# Side-chain swaps in a minibinder against a bacterial CENP-V/GFA protein

The starting design is a 79-residue helical minibinder that lays its first helix across a bacterial CENP-V/GFA domain-containing protein, with its second helix supporting it from the side.

Target sequence: MTLKGSCACGEVSYQITDPLKLVGNCHCSICRKTHGAAYVTWGIIAPGQFRWVTGEDAVVHRESSPGRTRCFCGKCGSPLASAHEGKVGEIVVGTLDDHPGSGPGEHIFVASKAPWHEITDNLPQHPEWPPGFTP

Starting design: QYSDELITVRQAQYALVNYMYRVMFAPDIDDDKQAYYSKKWNELVDKLSKNGKKISKSKAAKLFKEYDIDADEVLKLIQ

Backbone model:
Amino acid sequence: MTLKGSCACGEVSYQITDPLKLVGNCHCSICRKTHGAAYVTWGIIAPGQFRWVTGEDAVVHRESSPGRTRCFCGKCGSPLASAHEGKVGEIVVGTLDDHPGSGPGEHIFVASKAPWHEITDNLPQHPEWPPGFTP
Amino acid sequence: QYSDELITVRQAQYALVNYMYRVMFAPDIDDDKQAYYSKKWNELVDKLSKNGKKISKSKAAKLFKEYDIDADEVLKLIQ
């Protein structure tokens, strides 16, 4: 089963194989500023699930830390994905055109949550990384 | 070898993600090997989810081994 996603202007599109299994809301300040949002819903994918479909040459790759890049449309600025050593490992769920298969399972980096935003769901909240993930 | 200590399924899934970032996203990994593990990863994440909210370390290790995942490497990431 293939899910499709795209940027706001339609120049860039991508697909992933299989529905998302691990989805979370990140409240860290980098995510908030990069996306201009209270938080970002990320979907984690395995290597090889992802491919660009159209407009790959318009994708800008911005290194955010050693070996980690953020991918966005160079025409409209839509953030689309994040990559590790050139391989996409996370997608911005808001850019999916199809239902992801699951919604967010937790909030992470709530220690950096925007002070003007109130979380109103009952999902688990982690101050930083979720348990089991220590980069 | 592994204890009956309970961990959360979500914790096991995130440890697997951490392992994938360290090992399976390596730039020099063989393309066929990467494709194999990418396919098995989704099956393993689903299989972990079928245990409800908790799983023992011994059962998680058994599942990792069934999928050719280095159980020692994954489980040492959980603290």
């Amino acid at each position: 089963m293939t899910l499709k996603g795209s940027c706001a202007c339609g120049e860039v599109s991508y697909q992933i194989t299989d529905p998302l299994k691990l989805v979370g809301n990140c409240h860290c300040s980098i995510c908030r500023k990069t996306h201009g949002a209270a938080y970002v819903t990320w979907g984690i994918i395995a290597p090889g699930q992802f491919r660009w479909v159209t407009g790959e040459d318009a994708v800008v790759h911005r290194e955010s830390s050693p070996g980690r890049t953020r991918c966005f449309c160079g025409k409209c600025g839509s953030p689309l994905a994040s990559a590790h050593e050139g391989k996409v490992g996370e997608i911005v769920v808001g850019t999916l055109d199809d239902h992801p298969g699951s919604g967010p399972g937790e909030h992470i980096f709530v220690a950096s949550k925007a002070p003007w935003h109130e979380i109103t769901d009952n999902l688990p909240q982690h101050p930083e990384w979720p348990p089991g993930f220590t980069p | 070898q592994y204890s009956d200590e309970l961990i959360t399924v979500r914790q096991a899934q995130y440890a697997l993600v951490n392992y994938m970032y360290r090992v399976m996203f390596a730039p020099d990994i063989d393309d066929d090997k990467q494709a194999y593990y990418s396919k098995k990863w989704n099956e393993l994440v689903d299989k972990l989810s079928k245990n409800g909210k908790k799983i023992s370390k011994s059962k998680a290790a058994k599942l990792f081994k069934e999928y050719d995942i280095d159980a020692d490497e994954v489980l040492k990431l959980i603290q």

Target residues are always marked as such; all others belong to the binder. Along helix 1, R10 and Y14 engage target E106, Y21 hydrogen-bonds to target E90, and F25 lies among target P47, H84 and K87. Helix 2 meets target K21, L22 and A46.

All structures and binding changes described here are computational predictions, unconfirmed by experiment. Each mutant is made from, and compared with, the best design so far, called the incumbent.

## 1. R10W, Q11V, W41Y, L77T

R10 forms a salt bridge with target E106 and bonds to the backbone of target V23. Q11 rests on target P131, W41 covers target L22 and A46, and L77, in helix 4, grazes target G132. The mutant ranks far lower. The model cannot place it reliably, so no single swap can be blamed.

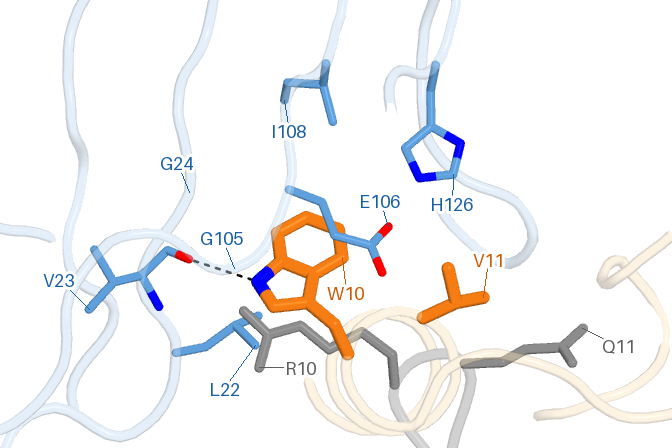
R10W and Q11V near target V23 and E106, with old side chains gray, new ones orange and target residues blue. These views use one predicted model apiece and draw its polar contacts as dashes; the description keeps to bonds found in a majority of the models.

## 2. R10Q, V45S, D46N

These swaps replace R10, the partner of target E106, and two helix 2 residues: V45, against target K21 and L22, and D46, paired with target K21. Predicted binding is much worse. Q10 bonds to the backbone of target G105, while S45 and N46 contribute little contact. Losing both salt bridges is a likely cause.

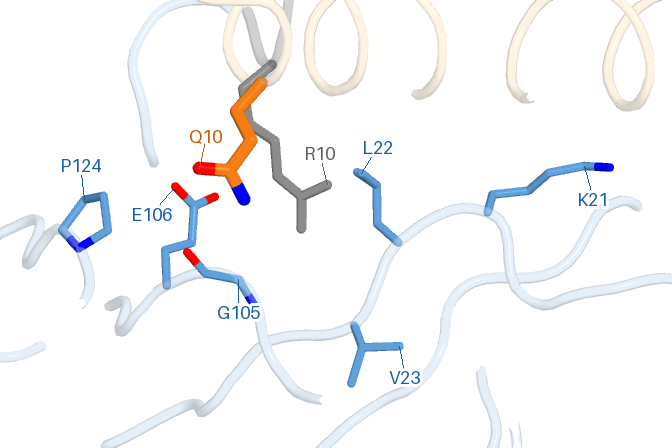
R10Q beside target V23, G105 and E106.

## 3. M24L, S38T

M24, late in helix 1, rests on target P47, and S38 in helix 2 skims target A46 to G48. The mutant is predicted to bind better and becomes the incumbent. L24 retains the proline contact, and T38 settles against target A46. Threonine's extra methyl may fill a small gap, although neither swap is tested alone.

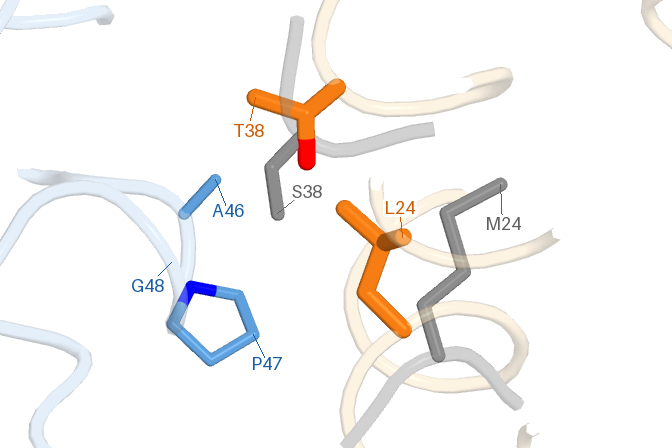
M24L and S38T beside target A46, P47 and G48.

## 4. T38W, W41E

Both helix 2 residues touch target A46, and W41 also reaches target K21 and I44. The pair is predicted to impair binding severely, and no dependable complex emerges. Tryptophan may crowd position 38, while glutamate at 41 would put charge on a largely nonpolar patch.

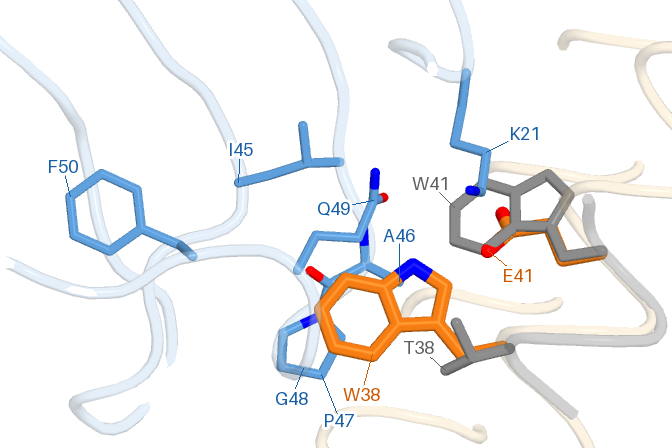
T38W and W41E, superimposed on the earlier design's pose, near target I45, A46 and G48.

## 5. N18S, Y21R, V45L

N18 lies on target F133 and V45 on target K21; Y21 contacts target I44 and H84 and bonds to target G89 and E90. This mutant ranks higher, and all three swaps carry forward. R21 forms a salt bridge with target E90 and lies against target F133, S18 bonds to the backbone of target T134, and L45 stays on target K21. The new polar pairings plausibly outweigh repulsion between R21 and nearby target R68.

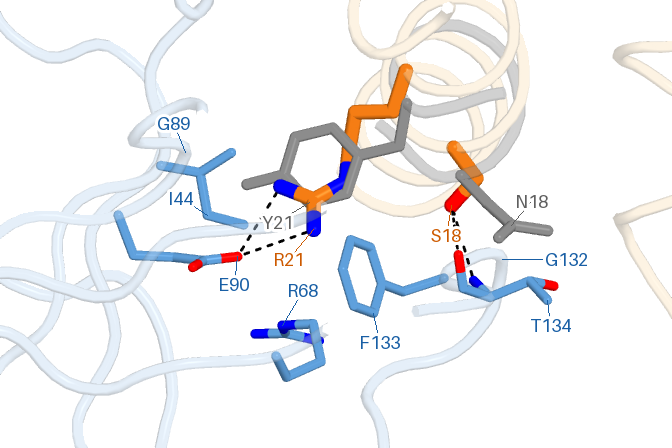
Y21R and N18S among target R68, E90, F133 and T134.

## 6. D4N, R21M, W41Q, L77Y

R21 pairs with target E90, W41 spans target I44 to A46, L77 brushes target T134, and the loop residue D4 has no lasting partner. By the model, the mutant is far less likely to bind. M21 meets target I44 and F133, and Y77 target T134, but Q41 scarcely reaches the target. These contacts probably cannot repay the lost salt bridge and indole ring.

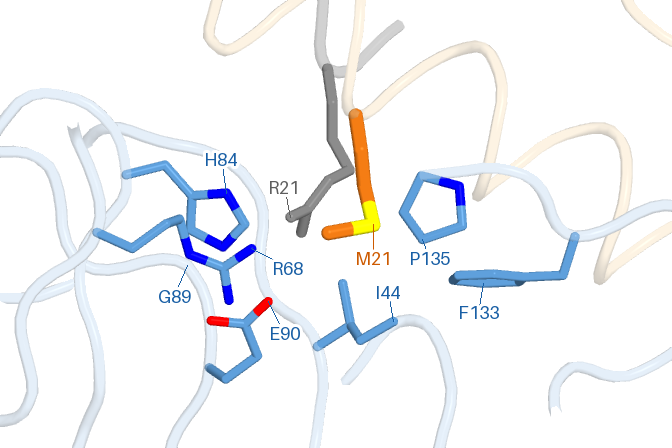
R21M near target I44, E90 and F133.

## 7. L24E, F25W, A26M, I29M

At the end of helix 1, L24 and F25 touch target P47 and K87; in the following loop, A26 bonds to that lysine through its backbone and I29 grazes it. Predicted binding is essentially unchanged, and the incumbent stays. Of the four, only W25 keeps steady contact, with target P47 and K87, while Y37 gains the proline. This edge seems tolerant when a large aromatic remains at 25.

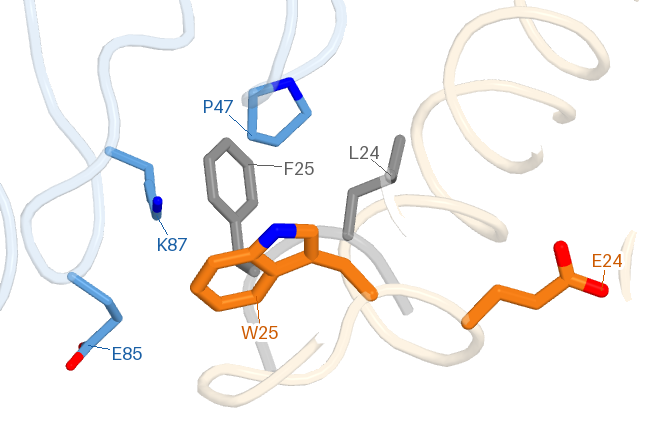
F25W and L24E near target P47 and K87, with the old binder superimposed on the new pose.

## 8. R10V, Q11E

R10 holds target E106 and the backbone of target K21 and V23, while Q11 sits on target P131. The mutant ranks lower. E11 preserves the proline contact, but V10 hardly reaches the target. The likelier cost is therefore at position 10, where valine offers neither charge nor side-chain hydrogen bonds.

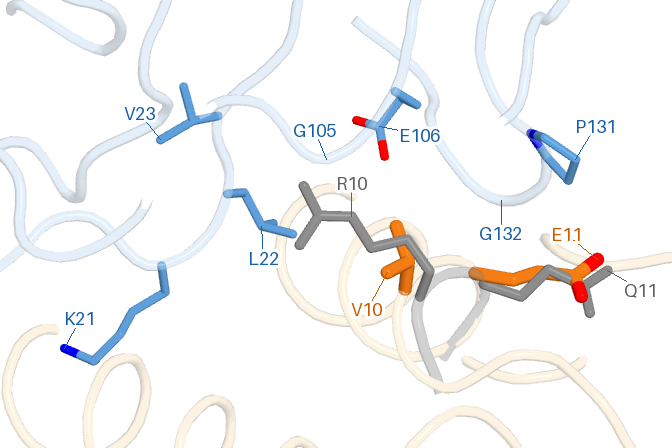
R10V and Q11E with target K21, V23, E106 and P131.

## 9. Q13L, V17A, S18R, R21F

In mid-helix 1, Q13 and V17 touch target L22, S18 bonds to target T134, and R21 pairs with target E90. The swaps are predicted to impair binding greatly. L13 loses contact, A17 keeps only target L22, R18 shifts to target F133, and F21 lies against target I44, H84 and G89. Nonpolar contact appears a poor substitute for the lost polar bonds.

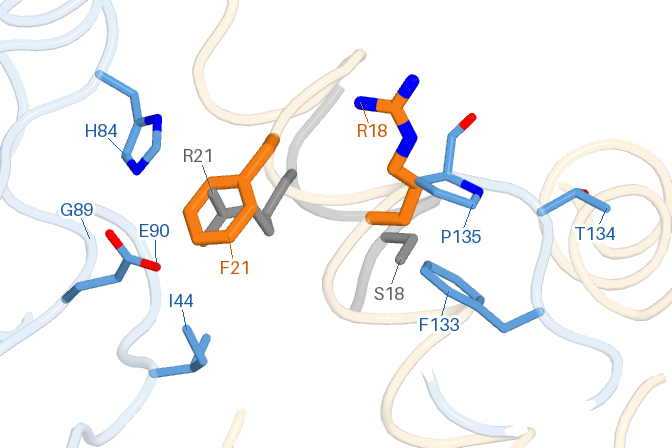
R21F and S18R among target H84, E90, F133 and T134.

## 10. F25D, I29E, T38Q

F25 nestles among target P47, H84, K87 and G89, I29 skims the same lysine, and T38 touches target A46 and G48. The mutant is predicted to bind far worse. D25 gains a salt bridge with target K87, E29 has no steady partner, and Q38 moves to target P47. An added charge pair apparently cannot replace the ring's broad packing, though Q38 may share the blame.

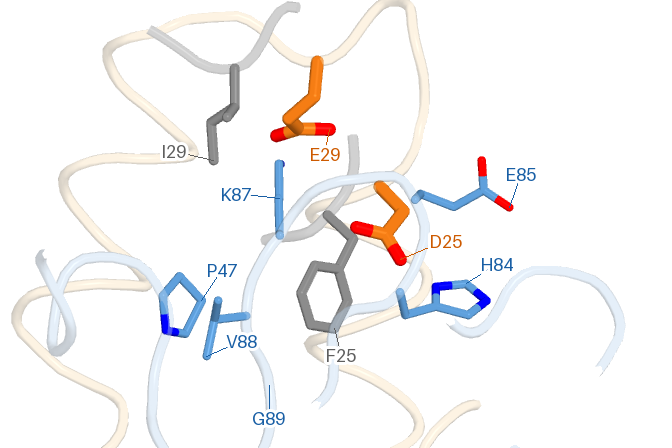
F25D and I29E near target P47, H84 and K87.

## 11. V23I, Y36E, S49A, L77F

V23 in helix 1 and Y36 and S49 in helix 2 make no lasting target contact; L77 lightly touches target G132 and T134. The model finds this mutant more likely to bind, making it the incumbent. F77 lies against target T134, and S18 adds a bond to the backbone of target G132. The larger ring may secure this target loop, but the other swaps, still out of contact, could act through the binder's fold.

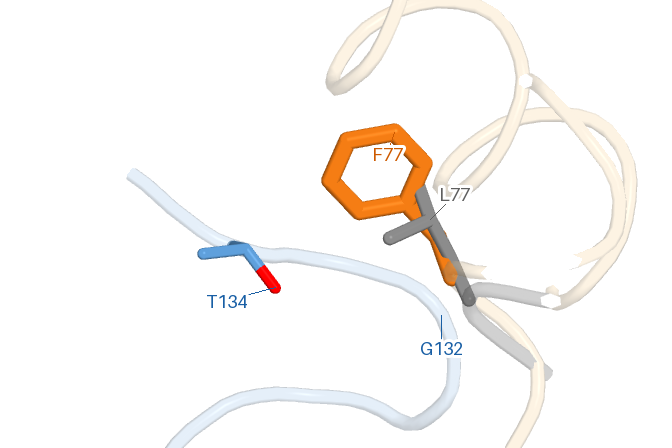
L77F beside target G132 and T134.

## 12. Y14I, R22Y

Y14 hydrogen-bonds to target E106 amid target L22, I44, P130, G132 and F133, and R22 bonds to the backbone of target P135. The mutant ranks much lower. I14 retains only target P130 and F133, Y22 disengages, and A15 loses its backbone bond to target G132. Isoleucine probably underfills a site suited to tyrosine's ring and hydroxyl, though the change at 22 may also matter.

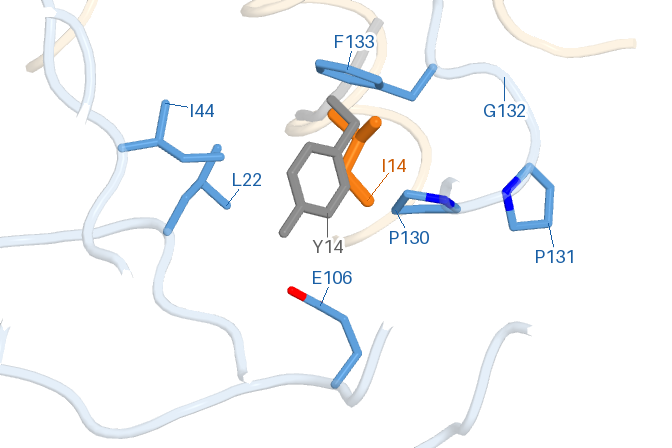
Y14I among target L22, E106, P130 and F133.

## 13. S18Q, L24F

S18 bonds to the backbone of target G132 and T134, and L24 rests on target P47. Binding is predicted to worsen. Q18 keeps only the second of those bonds, and F77 leaves target T134; F24 adds target A46 but loses a backbone bond to target K87. The bulkier side chains may disturb a close fit.

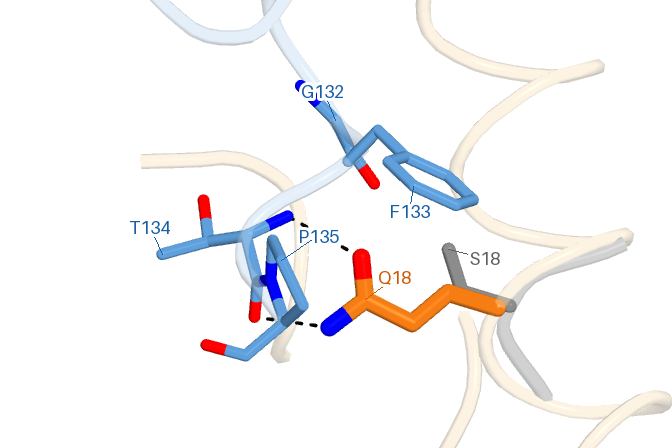
S18Q against target G132, F133 and T134.

## 14. R21K, R22L, L45I, F77W

R21 engages target E90 and F133, R22 target P135, L45 target K21 and L22, and F77 target T134. By the model, binding becomes less likely. The binder's new K21 keeps the salt bridge but leaves target F133, L22 of the binder loses contact, W77 loosens, and I45 keeps its partners. Charge alone may not reproduce arginine's role, but the losses cannot be separated.

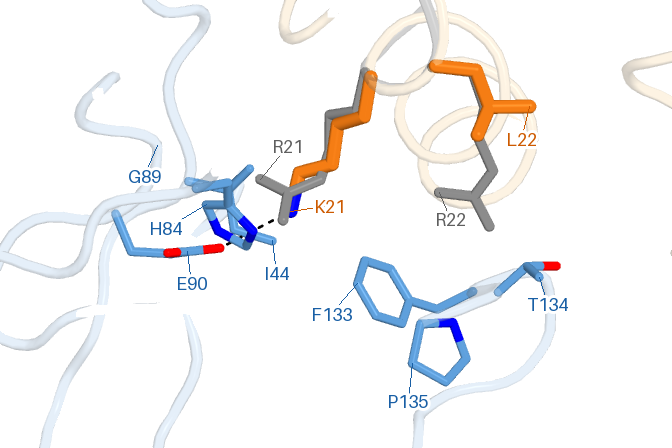
R21K and R22L near target E90, F133 and P135.

## 15. Q13L, A15Q

Q13 touches target L22, and A15 shares a backbone hydrogen bond with target G132. The mutant is predicted to bind worse. Both interactions survive, and Q15 adds packing against the glycine, so the local contacts do not explain the result.

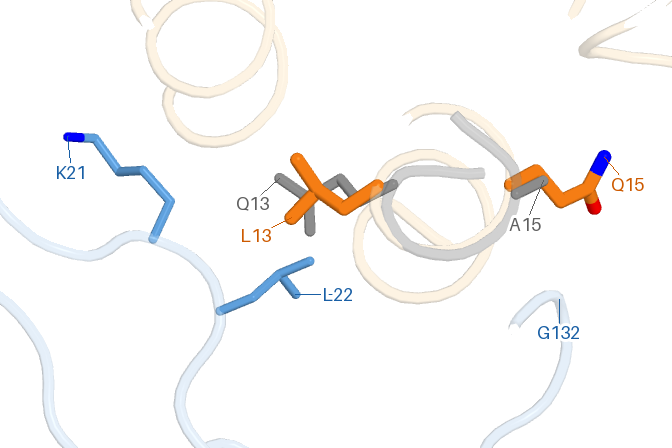
Q13L and A15Q beside target L22 and G132.

## 16. S18R, R21Y, L24E, N42D

S18 bonds to target G132 and T134, R21 to target E90, and N42 in helix 2 to target D18, while L24 touches target P47. This combination ranks far lower. Y21 hydrogen-bonds to target E90, E24 keeps its contacts, and D42 pairs with target K21, but R18 merely brushes the target. As in mutant 9, losing both the serine's bonds and the arginine's salt bridge is a plausible cause.

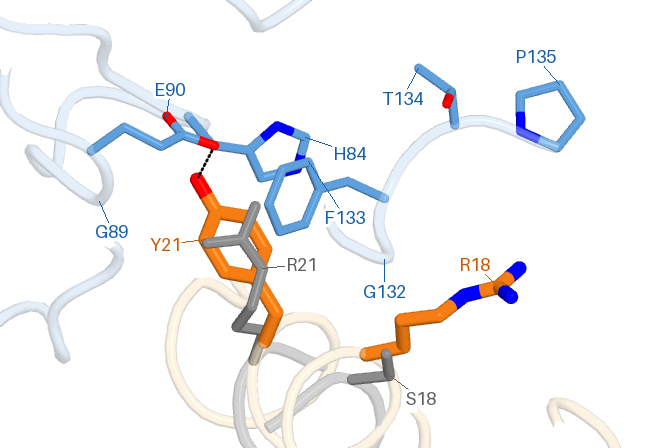
R21Y and S18R among target E90, G132 and T134.

## 17. Q13A, A15V, F25H

Q13 contacts target L22, A15 bonds to target G132, and F25 sits among target P47, H84, K87 and G89. The swaps are predicted to impair binding. A13 keeps its contact, V15 touches target G132 without the backbone bond, and H25 bonds to the backbone of target H84 and K87 but leaves target G89. Added bulk at 15 or a more polar ring at 25 could be responsible.

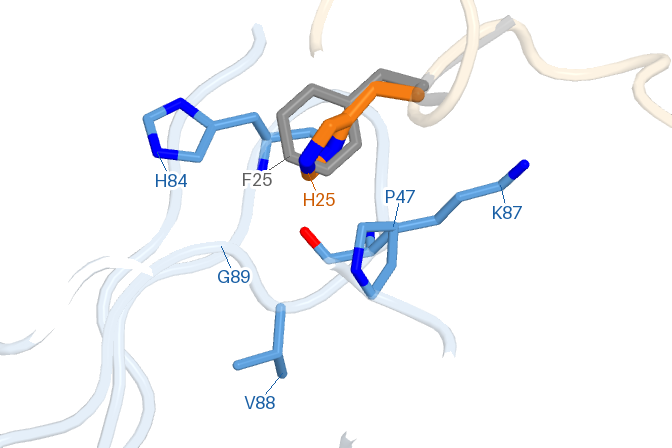
F25H among target P47, H84, K87 and G89.

## The final design and what the target favors

The best design is mutant 11, which carries N18S, Y21R, V23I, M24L, Y36E, S38T, V45L, S49A and L77F. It is predicted to bind far better than the start, with a confidently modelled interface.

Final sequence: QYSDELITVRQAQYALVSYMRRILFAPDIDDDKQAEYTKKWNELLDKLAKNGKKISKSKAAKLFKEYDIDADEVLKFIQ

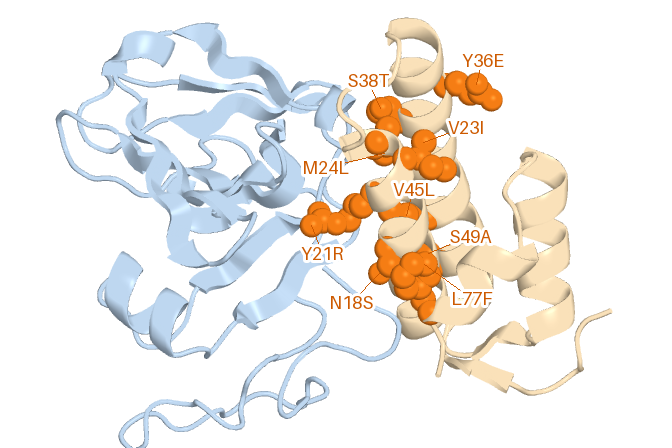
The final complex, with the target pale blue, the binder pale orange and side chains that differ from the start as orange spheres.

The predictions favor an interface carried by helix 1: arginines at 10 and 21 facing target E106 and E90, tyrosine at 14 combining packing with a hydrogen bond, and a large hydrophobic aromatic at 25. Small residues, alanine at 15 and serine at 18, suit the backbone of target G132 to T134, with phenylalanine at 77 alongside. On helix 2, they favor threonine at 38 and tryptophan at 41 over target A46, with leucine at 45 and aspartate at 46 against target K21.

Because every mutant combines swaps, these preferences remain inferences. Position 24 and the loop after helix 1 appear comparatively tolerant. The predictions disfavor removing either key arginine, enlarging 15, 18 or 38, and giving up the aromatic rings at 14, 25 or 41.